# Nanobody design against a phage tail assembly protein

This site on a Chromobacteriaceae phage tail assembly protein posed a problem of mixed chemistry. Acidic side chains on helices lay among small nonpolar surfaces, exposed backbone, an arginine and a lysine, so a binder had to satisfy polar groups while packing closely between them. All structures and outcomes here were computed, and none was tested experimentally.

Target: MSTKVIPLAFGLKIGADVHKEIEIRQALLGDMMDAENEASVTDPVTYRAALLTQITVRVGTFTGPLTVKMLRGLNPKDWRAISTAMQELENEGEDEQDSASAF

Starting nanobody: QVQLQESGGGLVQAGGSLRLSCAASGTIFSSSRMGWYRQAPGKQREWVAGISSSGFPTYADFVKGRFTISRDNAKNTVFLQMNSLKPEDTAVYYCNRIGAFDLEEAGPWGKGTQVTVSS

In silico complex, binder last:
Amino acid sequence: MSTKVIPLAFGLKIGADVHKEIEIRQALLGDMMDAENEASVTDPVTYRAALLTQITVRVGTFTGPLTVKMLRGLNPKDWRAISTAMQELENEGEDEQDSASAF
Amino acid sequence: QVQLQESGGGLVQAGGSLRLSCAASGTIFSSSRMGWYRQAPGKQREWVAGISSSGFPTYADFVKGRFTISRDNAKNTVFLQMNSLKPEDTAVYYCNRIGAFDLEEAGPWGKGTQVTVSS
Repeated sequence: MSTKVIPLAFGLKIGADVHKEIEIRQALLGDMMDAENEASVTDPVTYRAALLTQITVRVGTFTGPLTVKMLRGLNPKDWRAISTAMQELENEGEDEQDSASAF
Repeated sequence: QVQLQESGGGLVQAGGSLRLSCAASGTIFSSSRMGWYRQAPGKQREWVAGISSSGFPTYADFVKGRFTISRDNAKNTVFLQMNSLKPEDTAVYYCNRIGAFDLEEAGPWGKGTQVTVSS
């Protein structure tokens, strides 16, 4: 199973602490379906945030459940870094015969 | 219509082991992260461990290395293997789904299973 550690330029505040990295794993189809149960795919930022909560291994030293509420203060630059990493992991091992190429 | 039934608790000496089980009804189990929580007398309920629908586990810092969460999707069951138990692990243990938006509204709770660790 692949994981990726993403440095955060501005960091993610959880409680009193600001964390400068996040470790995520590959999203499997089940994780995507689980995220759809939490948020509509017609709200793509919210949906991807919900997906991130399903696949996060840790945020710095924080190993508890990440929530969308915690993500609301995330700087857009850090969000783009995380989102890119999520997409890279999806492409790496999601489906060898990728037939979904929606624009 | 979702039912959550925890079992496997009991009285155990410090250093001992217990295996908790959680039977969940319906199809919601197979599409959800599932977790174990605990509530000691006079304290708030706290998250202990979680497991994704694909079987990826996560743990609170205070239990990492001593507990192992697992799931059997064919039986709609989540387990918590608890080793090296300490008196501070004494609590009622609950299972539930782990929501993405806010931790405190996981939905209806079961009755829980009492774990008591004697010193």

Numbering is sequential along each chain, without an antibody scheme. Changes were always in the binder, and each variant was built on and compared with the running best.

## F56Y and A100S

Phe56 in CDR2 packed against target Met1, Arg25 and Val57. Ala100 in CDR3 touched target Glu38 and Ala50, and its backbone hydrogen-bonded to Glu38 and Val68. Predicted affinity increased, making this variant the running best. Tyr56 kept the same partners, while Ser100 added hydrogen bonds to target Glu38, Thr53, Gln54 and the Ala50 backbone. These may have offset the loss of binder Arg97's salt bridge to Glu38, though neither change was isolated.

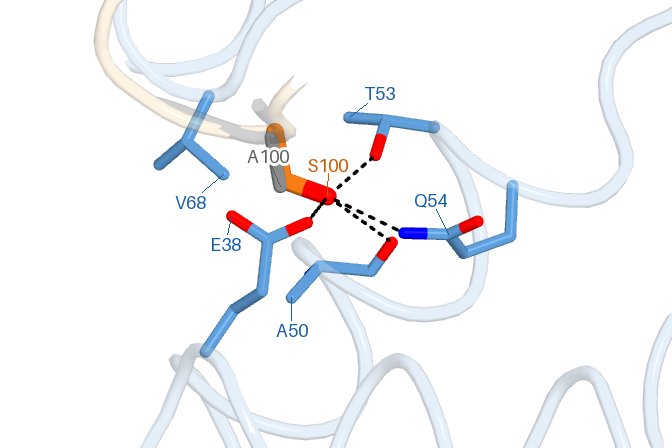
A100S, with the old side chain gray, the new one orange, and target Glu38, Ala50, Thr53, Gln54 and Val68 blue. The close-ups each come from a single predicted structure, whose polar contacts are dashed; the text goes by what most predictions agree on, which may be fewer bonds.

## F101L and L103K

In CDR3, Phe101 lay against target Glu38, Ala39, Thr46, Ala50 and Val68, and Leu103 against Pro65 and Thr67. The variant came out behind in the prediction. Leu101 retained only Glu38 and Val68, and Lys103 found no stable partner, probably because a charged chain suited the proline surface poorly.

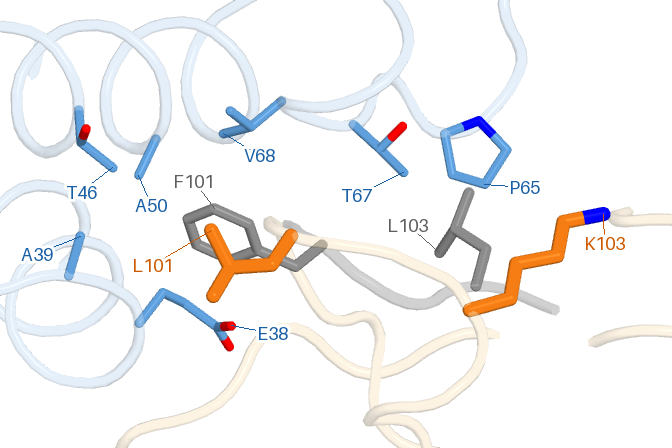
F101L and L103K near target Glu38, Pro65, Thr67 and Val68.

## S31H and F101E

Ser31 in CDR1 grazed target Asp34 and Asn37, while Phe101 covered the patch around target Val68. The modelled interface deteriorated. His31 packed against Asn37, but Glu101 only brushed target Thr67 and Met70. A carboxylate was probably unwelcome on a largely nonpolar patch beside Glu38.

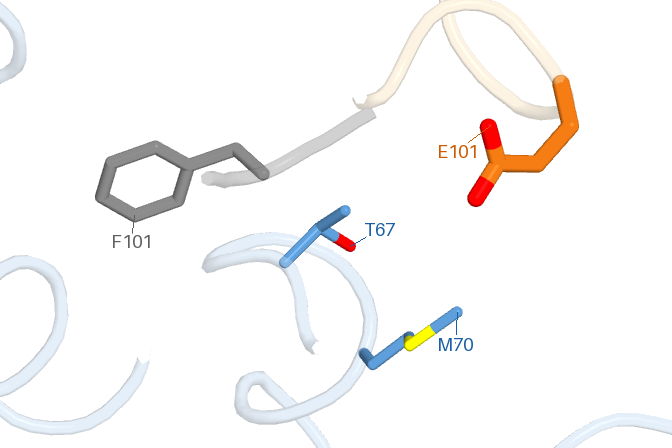
F101E near target Thr67 and Met70, with the old binder overlaid on the new pose.

## S31T, Y56F and F101I

These changes replaced the lightly engaged Ser31, Tyr56 on target Met1, Arg25 and Val57, and Phe101 on the Val68 patch. Predicted affinity decreased. Thr31 gained target Asn37, but Phe56 touched only Arg25 and Ile101 only Val68. Thinner packing in this particular combination may explain the result.

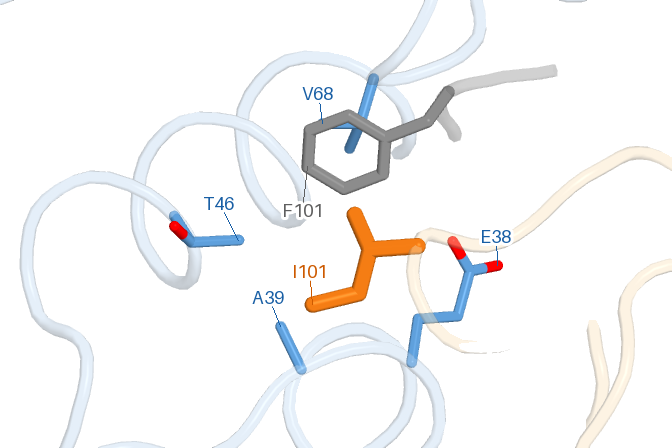
F101I near target Glu38, Ala39, Thr46 and Val68, with the old binder overlaid on the new pose.

## R33Y and Y59N

Arg33 in CDR1 hydrogen-bonded to target Gln54 and the Thr53 backbone, and Tyr59 in CDR2 grazed target Thr63. The pair was expected to reduce affinity greatly. Asn59 made a backbone hydrogen bond to Thr63, but Tyr33 merely packed on Gln54. The ring apparently could not replace arginine's flexible reach and multiple donors.

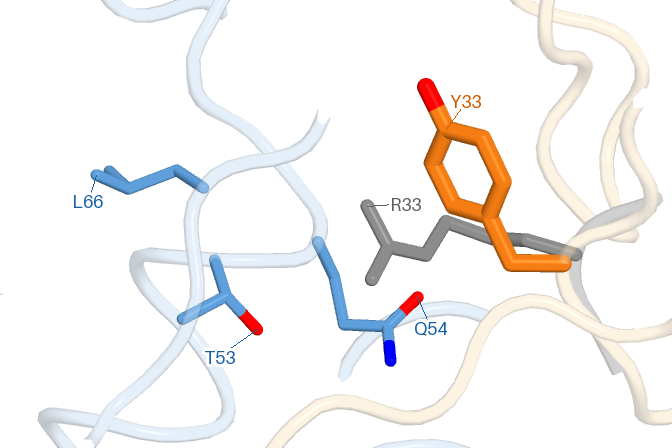
R33Y near target Thr53, Gln54 and Leu66.

## S54H, Y56D and Y59L

In CDR2, Ser54 lightly touched target Leu28 and Asp31, Tyr56 covered Met1, Arg25 and Val57, and Tyr59 skimmed Thr63. The modelled interface deteriorated sharply. His54 packed on target Gly30 and hydrogen-bonded to Asp31, while Leu59 stayed marginal. Asp56 hardly reached Arg25, suggesting that opposite charge was no substitute for a ring.

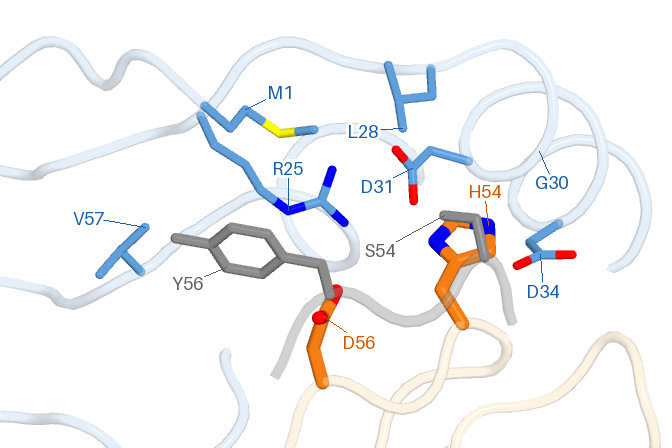
S54H and Y56D near target Met1, Arg25, Gly30, Asp31 and Val57.

## R33I, S54A and L103V

Arg33 bonded to target Thr53 and Gln54, Ser54 grazed Leu28 and Asp31, and Leu103 rested on Pro65 and Thr67. The variant fell far behind in the prediction. It could not be placed reliably, leaving its contacts unknown, although losing arginine's donors was a plausible cost.

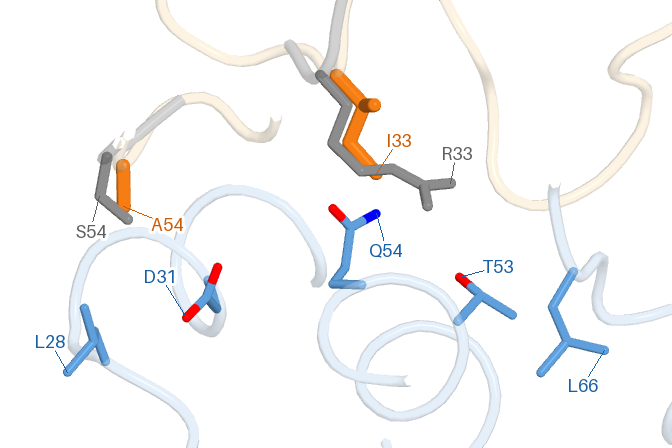
R33I and S54A near target Leu28, Asp31, Thr53 and Gln54.

## S52R and P57K

In CDR2, Ser52 sat at the edge of target Arg25 and Asp31, and Pro57 had no lasting contact. Predicted affinity decreased steeply. No dependable pose emerged, so crowding, repulsion from Arg25 and a loosened loop remained only possible explanations.

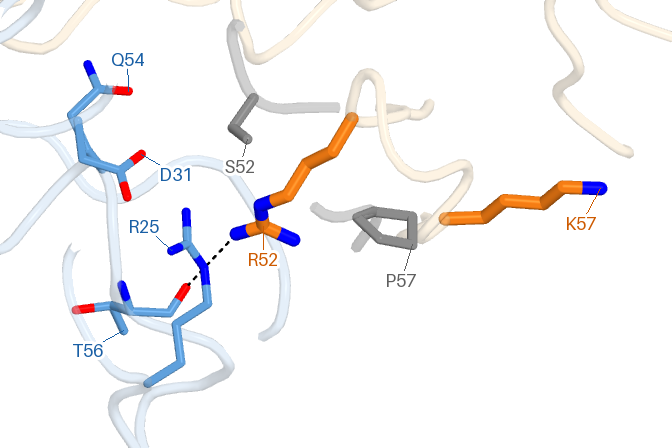
S52R and P57K near target Arg25, Asp31, Gln54 and Thr56.

## S53V, Y56R and L103R

Ser53 in CDR2 hydrogen-bonded to target Asp34, Tyr56 lay on the Met1 patch, and Leu103 met Pro65 and Thr67. The changes were expected to reduce affinity. The pose shifted, with Val53 on target Asn37 and Arg103 only brushing Lys69. Arg56 formed a salt bridge with target Asp31 but sat near the like-charged Arg25. Binder Arg33 left Thr53 and Gln54 for Glu38 and Leu66, and the new pairings apparently did not repay the losses.

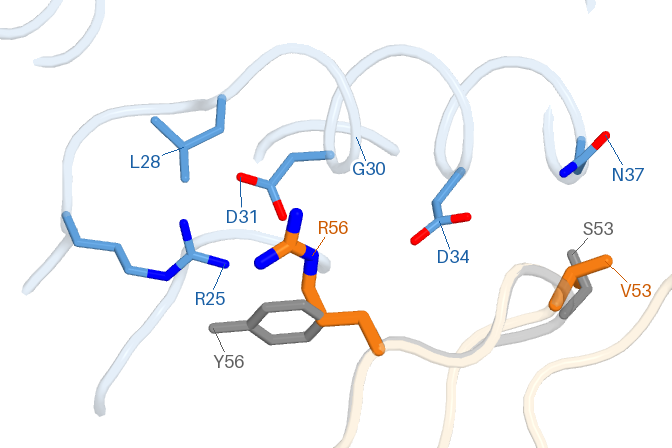
Y56R and S53V near target Arg25, Asp31, Asp34 and Asn37, with the old binder overlaid on the new pose.

## S52G, S53K and L103I

Ser52 grazed target Arg25 and Asp31, Ser53 bonded to Asp34, and Leu103 packed on Pro65 and Thr67. The modelled interface deteriorated severely. The pose was too uncertain to interpret, but lysine may have been too long for serine's place beside Asp34.

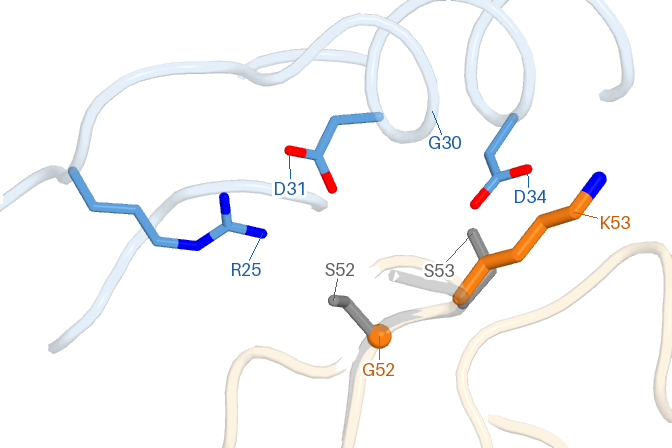
S53K and S52G near target Arg25, Asp31 and Asp34, with the variant overlaid on the earlier pose.

## R33T, S53K and G99H

Arg33 engaged target Thr53 and Gln54, Ser53 engaged Asp34, and Gly99 in CDR3 just reached Glu38. This variant came out far behind in the prediction. It also lacked a trustworthy pose, perhaps because two hydrogen-bonding residues were replaced together.

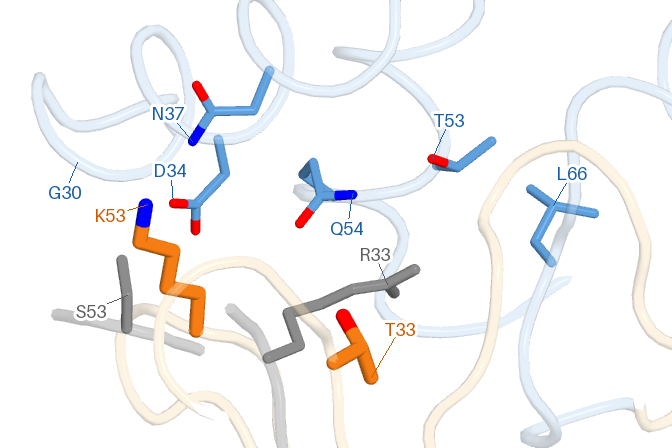
R33T and S53K near target Asp34, Thr53 and Gln54.

## S54T, G99S and S100A

Ser54 grazed target Leu28 and Asp31, Gly99 grazed Glu38, and the Ser100 hydroxyl bonded around Glu38, Thr53 and Gln54. The modelled interface improved, and all three changes entered the running best. Thr54 packed on target Gly30, and Ser99 hydrogen-bonded to Glu38. Ala100 kept its packing and its backbone bonds to Glu38 and Val68, suggesting that the hydroxyl was dispensable here.

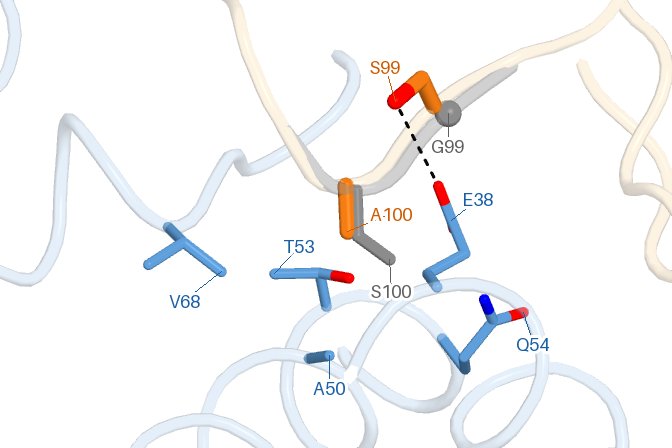
S100A and G99S near target Glu38, Ala50, Thr53, Gln54 and Val68.

## Y56R and Y59L

Tyr56 covered target Met1, Arg25 and Val57, and the Tyr59 backbone now bonded to target Thr63. A large decrease in predicted affinity followed. Arg56 kept only Arg25, a probably repulsive neighbour, while Leu59 and binder Asp61 both lost backbone bonds to Thr63.

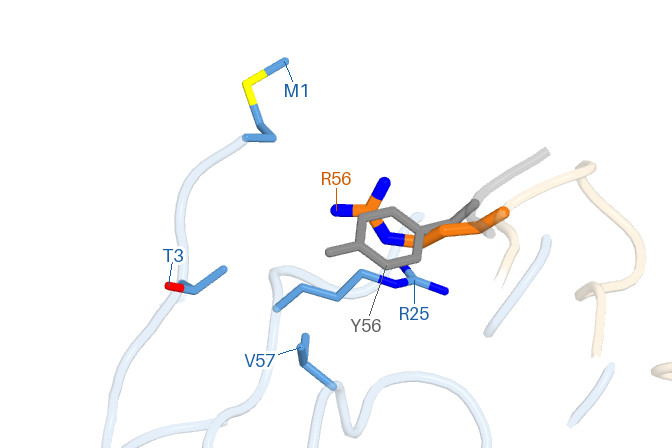
Y56R near target Met1, Thr3, Arg25 and Val57.

## S99N and D102G

Ser99 hydrogen-bonded to target Glu38, and Asp102 in CDR3 formed a salt bridge with target Lys69. Predicted affinity was essentially unchanged, and the running best was kept. Asn99 preserved the Glu38 bond, while Gly102 only skimmed target Thr67. The salt bridge therefore seemed to contribute little, unless the asparagine compensated.

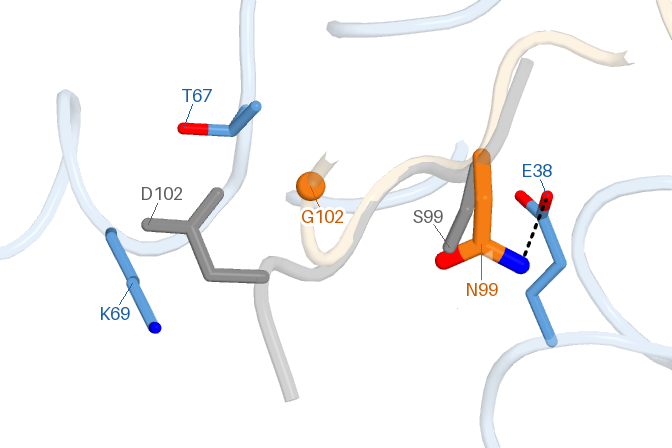
S99N and D102G near target Glu38, Thr67 and Lys69.

## R33S and Y59R

Arg33 bonded to target Thr53 and Gln54, and the Tyr59 backbone to Thr63. The pair was expected to reduce affinity substantially. Ser33 still reached Gln54 but seemed too short for the Thr53 backbone, and Arg59 made only glancing contact with Thr63.

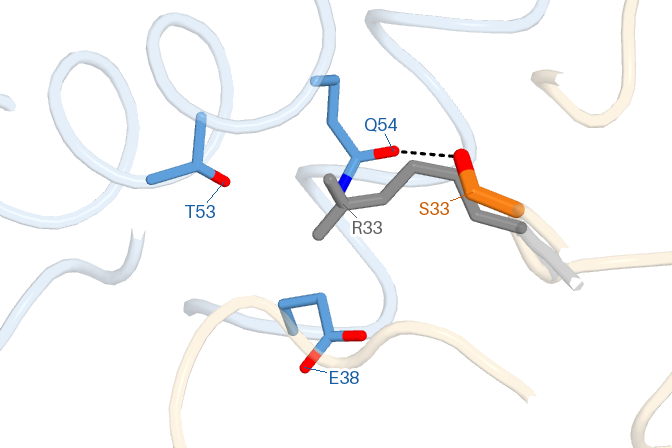
R33S near target Glu38, Thr53 and Gln54.

## S31Q, R33T and I98E

Ser31 brushed target Asp34 and Asn37, Arg33 held Thr53 and Gln54, and Ile98 in CDR3 packed on Pro65. The modelled interface deteriorated markedly. Gln31 remained peripheral, Thr33 lost stable contact, and Glu98 scarcely touched Pro65 and Glu38. Lost hydrogen bonds and an acid facing another acid could both have contributed.

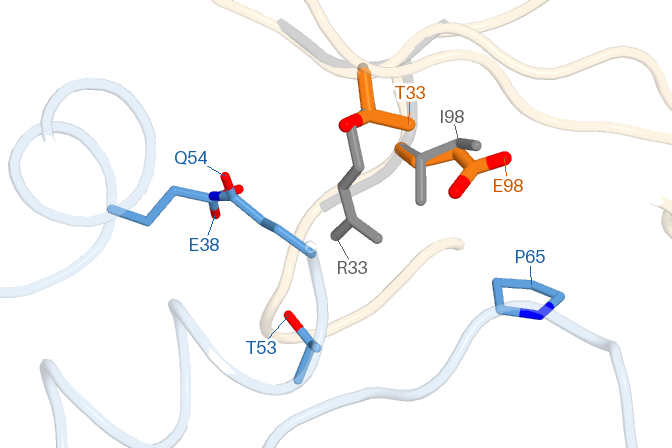
R33T and I98E near target Glu38, Thr53, Gln54 and Pro65.

## S32T, R33K and F101S

Ser32 in CDR1 had no consistent partner, Arg33 bonded to target Thr53 and Gln54, and Phe101 covered the Val68 patch. Predicted affinity decreased greatly. Thr32 grazed target Glu38, Lys33 made neither of arginine's bonds, and Ser101 gave up the packing. Positive charge alone seemed insufficient at position 33, although lost nonpolar bulk at 101 may also have mattered.

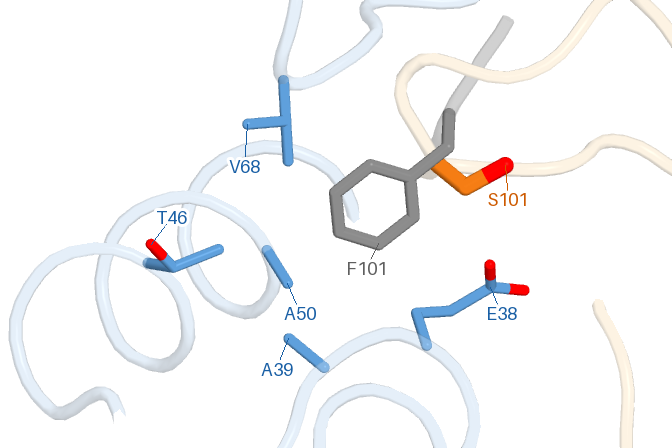
F101S near target Glu38, Ala39, Thr46, Ala50 and Val68.

## Y56F, F101I and A106S

Tyr56 lay on target Met1, Arg25 and Val57, Phe101 lay on the Val68 patch, and Ala106 in CDR3 had no stable contact. The variant came out ahead in the prediction and became the running best. Phe56 kept all three partners, while Ser106 remained unengaged. Ile101 packed on target Glu38 and Val68 and made backbone hydrogen bonds with Val68 and Lys69. Binder Arg33 traded its Gln54 bond for the Leu66 backbone, and binder Thr54 bonded to target Asp31.

Y56F and F101I had earlier fallen behind alongside S31T, before the changes at 54, 99 and 100. Their effect thus appeared to depend on context, perhaps through backbone pairing in CDR3.

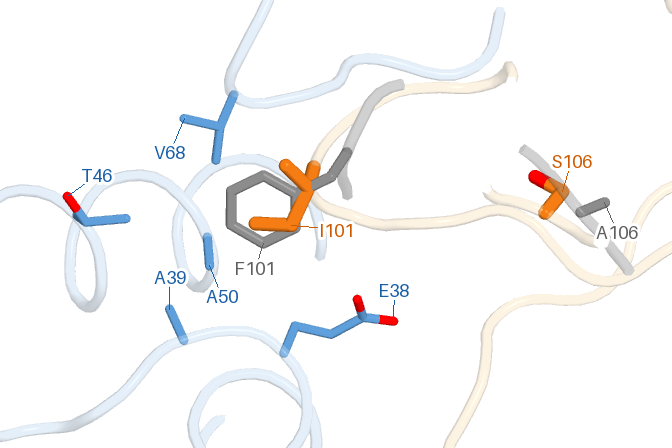
F101I and A106S near target Glu38, Ala39, Thr46, Ala50 and Val68.

## What the predictions favored

The best design overall carried S54T, G99S, F101I and A106S, with Phe56 and Ala100 restored. It came out far ahead of the start in the prediction, with moderate confidence in its interface.

Final nanobody: QVQLQESGGGLVQAGGSLRLSCAASGTIFSSSRMGWYRQAPGKQREWVAGISSTGFPTYADFVKGRFTISRDNAKNTVFLQMNSLKPEDTAVYYCNRISAIDLEESGPWGKGTQVTVSS

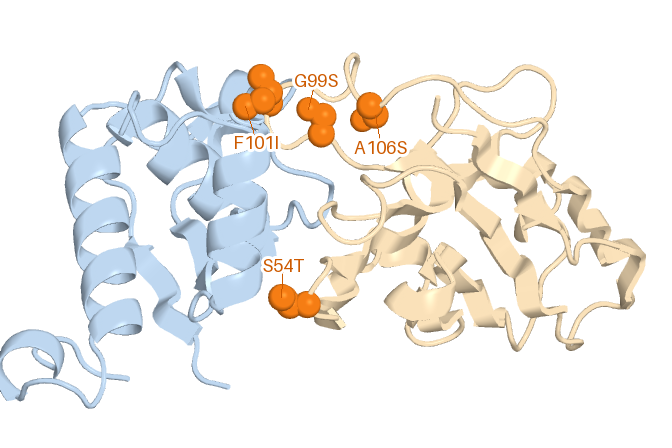
The final complex, with the target pale blue, the binder pale orange, and side chains differing from the start as orange spheres.

The predictions favored arginine at binder position 33, donating to the target backbone at Thr53 and Leu66, and tyrosine at 59 beside Thr63. Every variant replacing either fell far behind, though always with other changes present. They also favored an aromatic ring at 56 over target Met1, Arg25 and Val57, and small hydroxyl side chains at 53 and 54 near Asp34 and Asp31.

In CDR3, the models preferred alanine or serine at 100 and phenylalanine or, in a suitable background, isoleucine at 101, with the backbone paired to target Val68. Binder Ile98, Leu103 and framework Trp47 supplied nonpolar cover around target Pro65. Binder Arg97 and Asp102 paired with target Glu38 and Lys69, but neither salt bridge appeared essential. The predictions argued against adding charge at 56, 98, 101 or 103, and against long basic side chains at 52 and 53, even near the target's acids.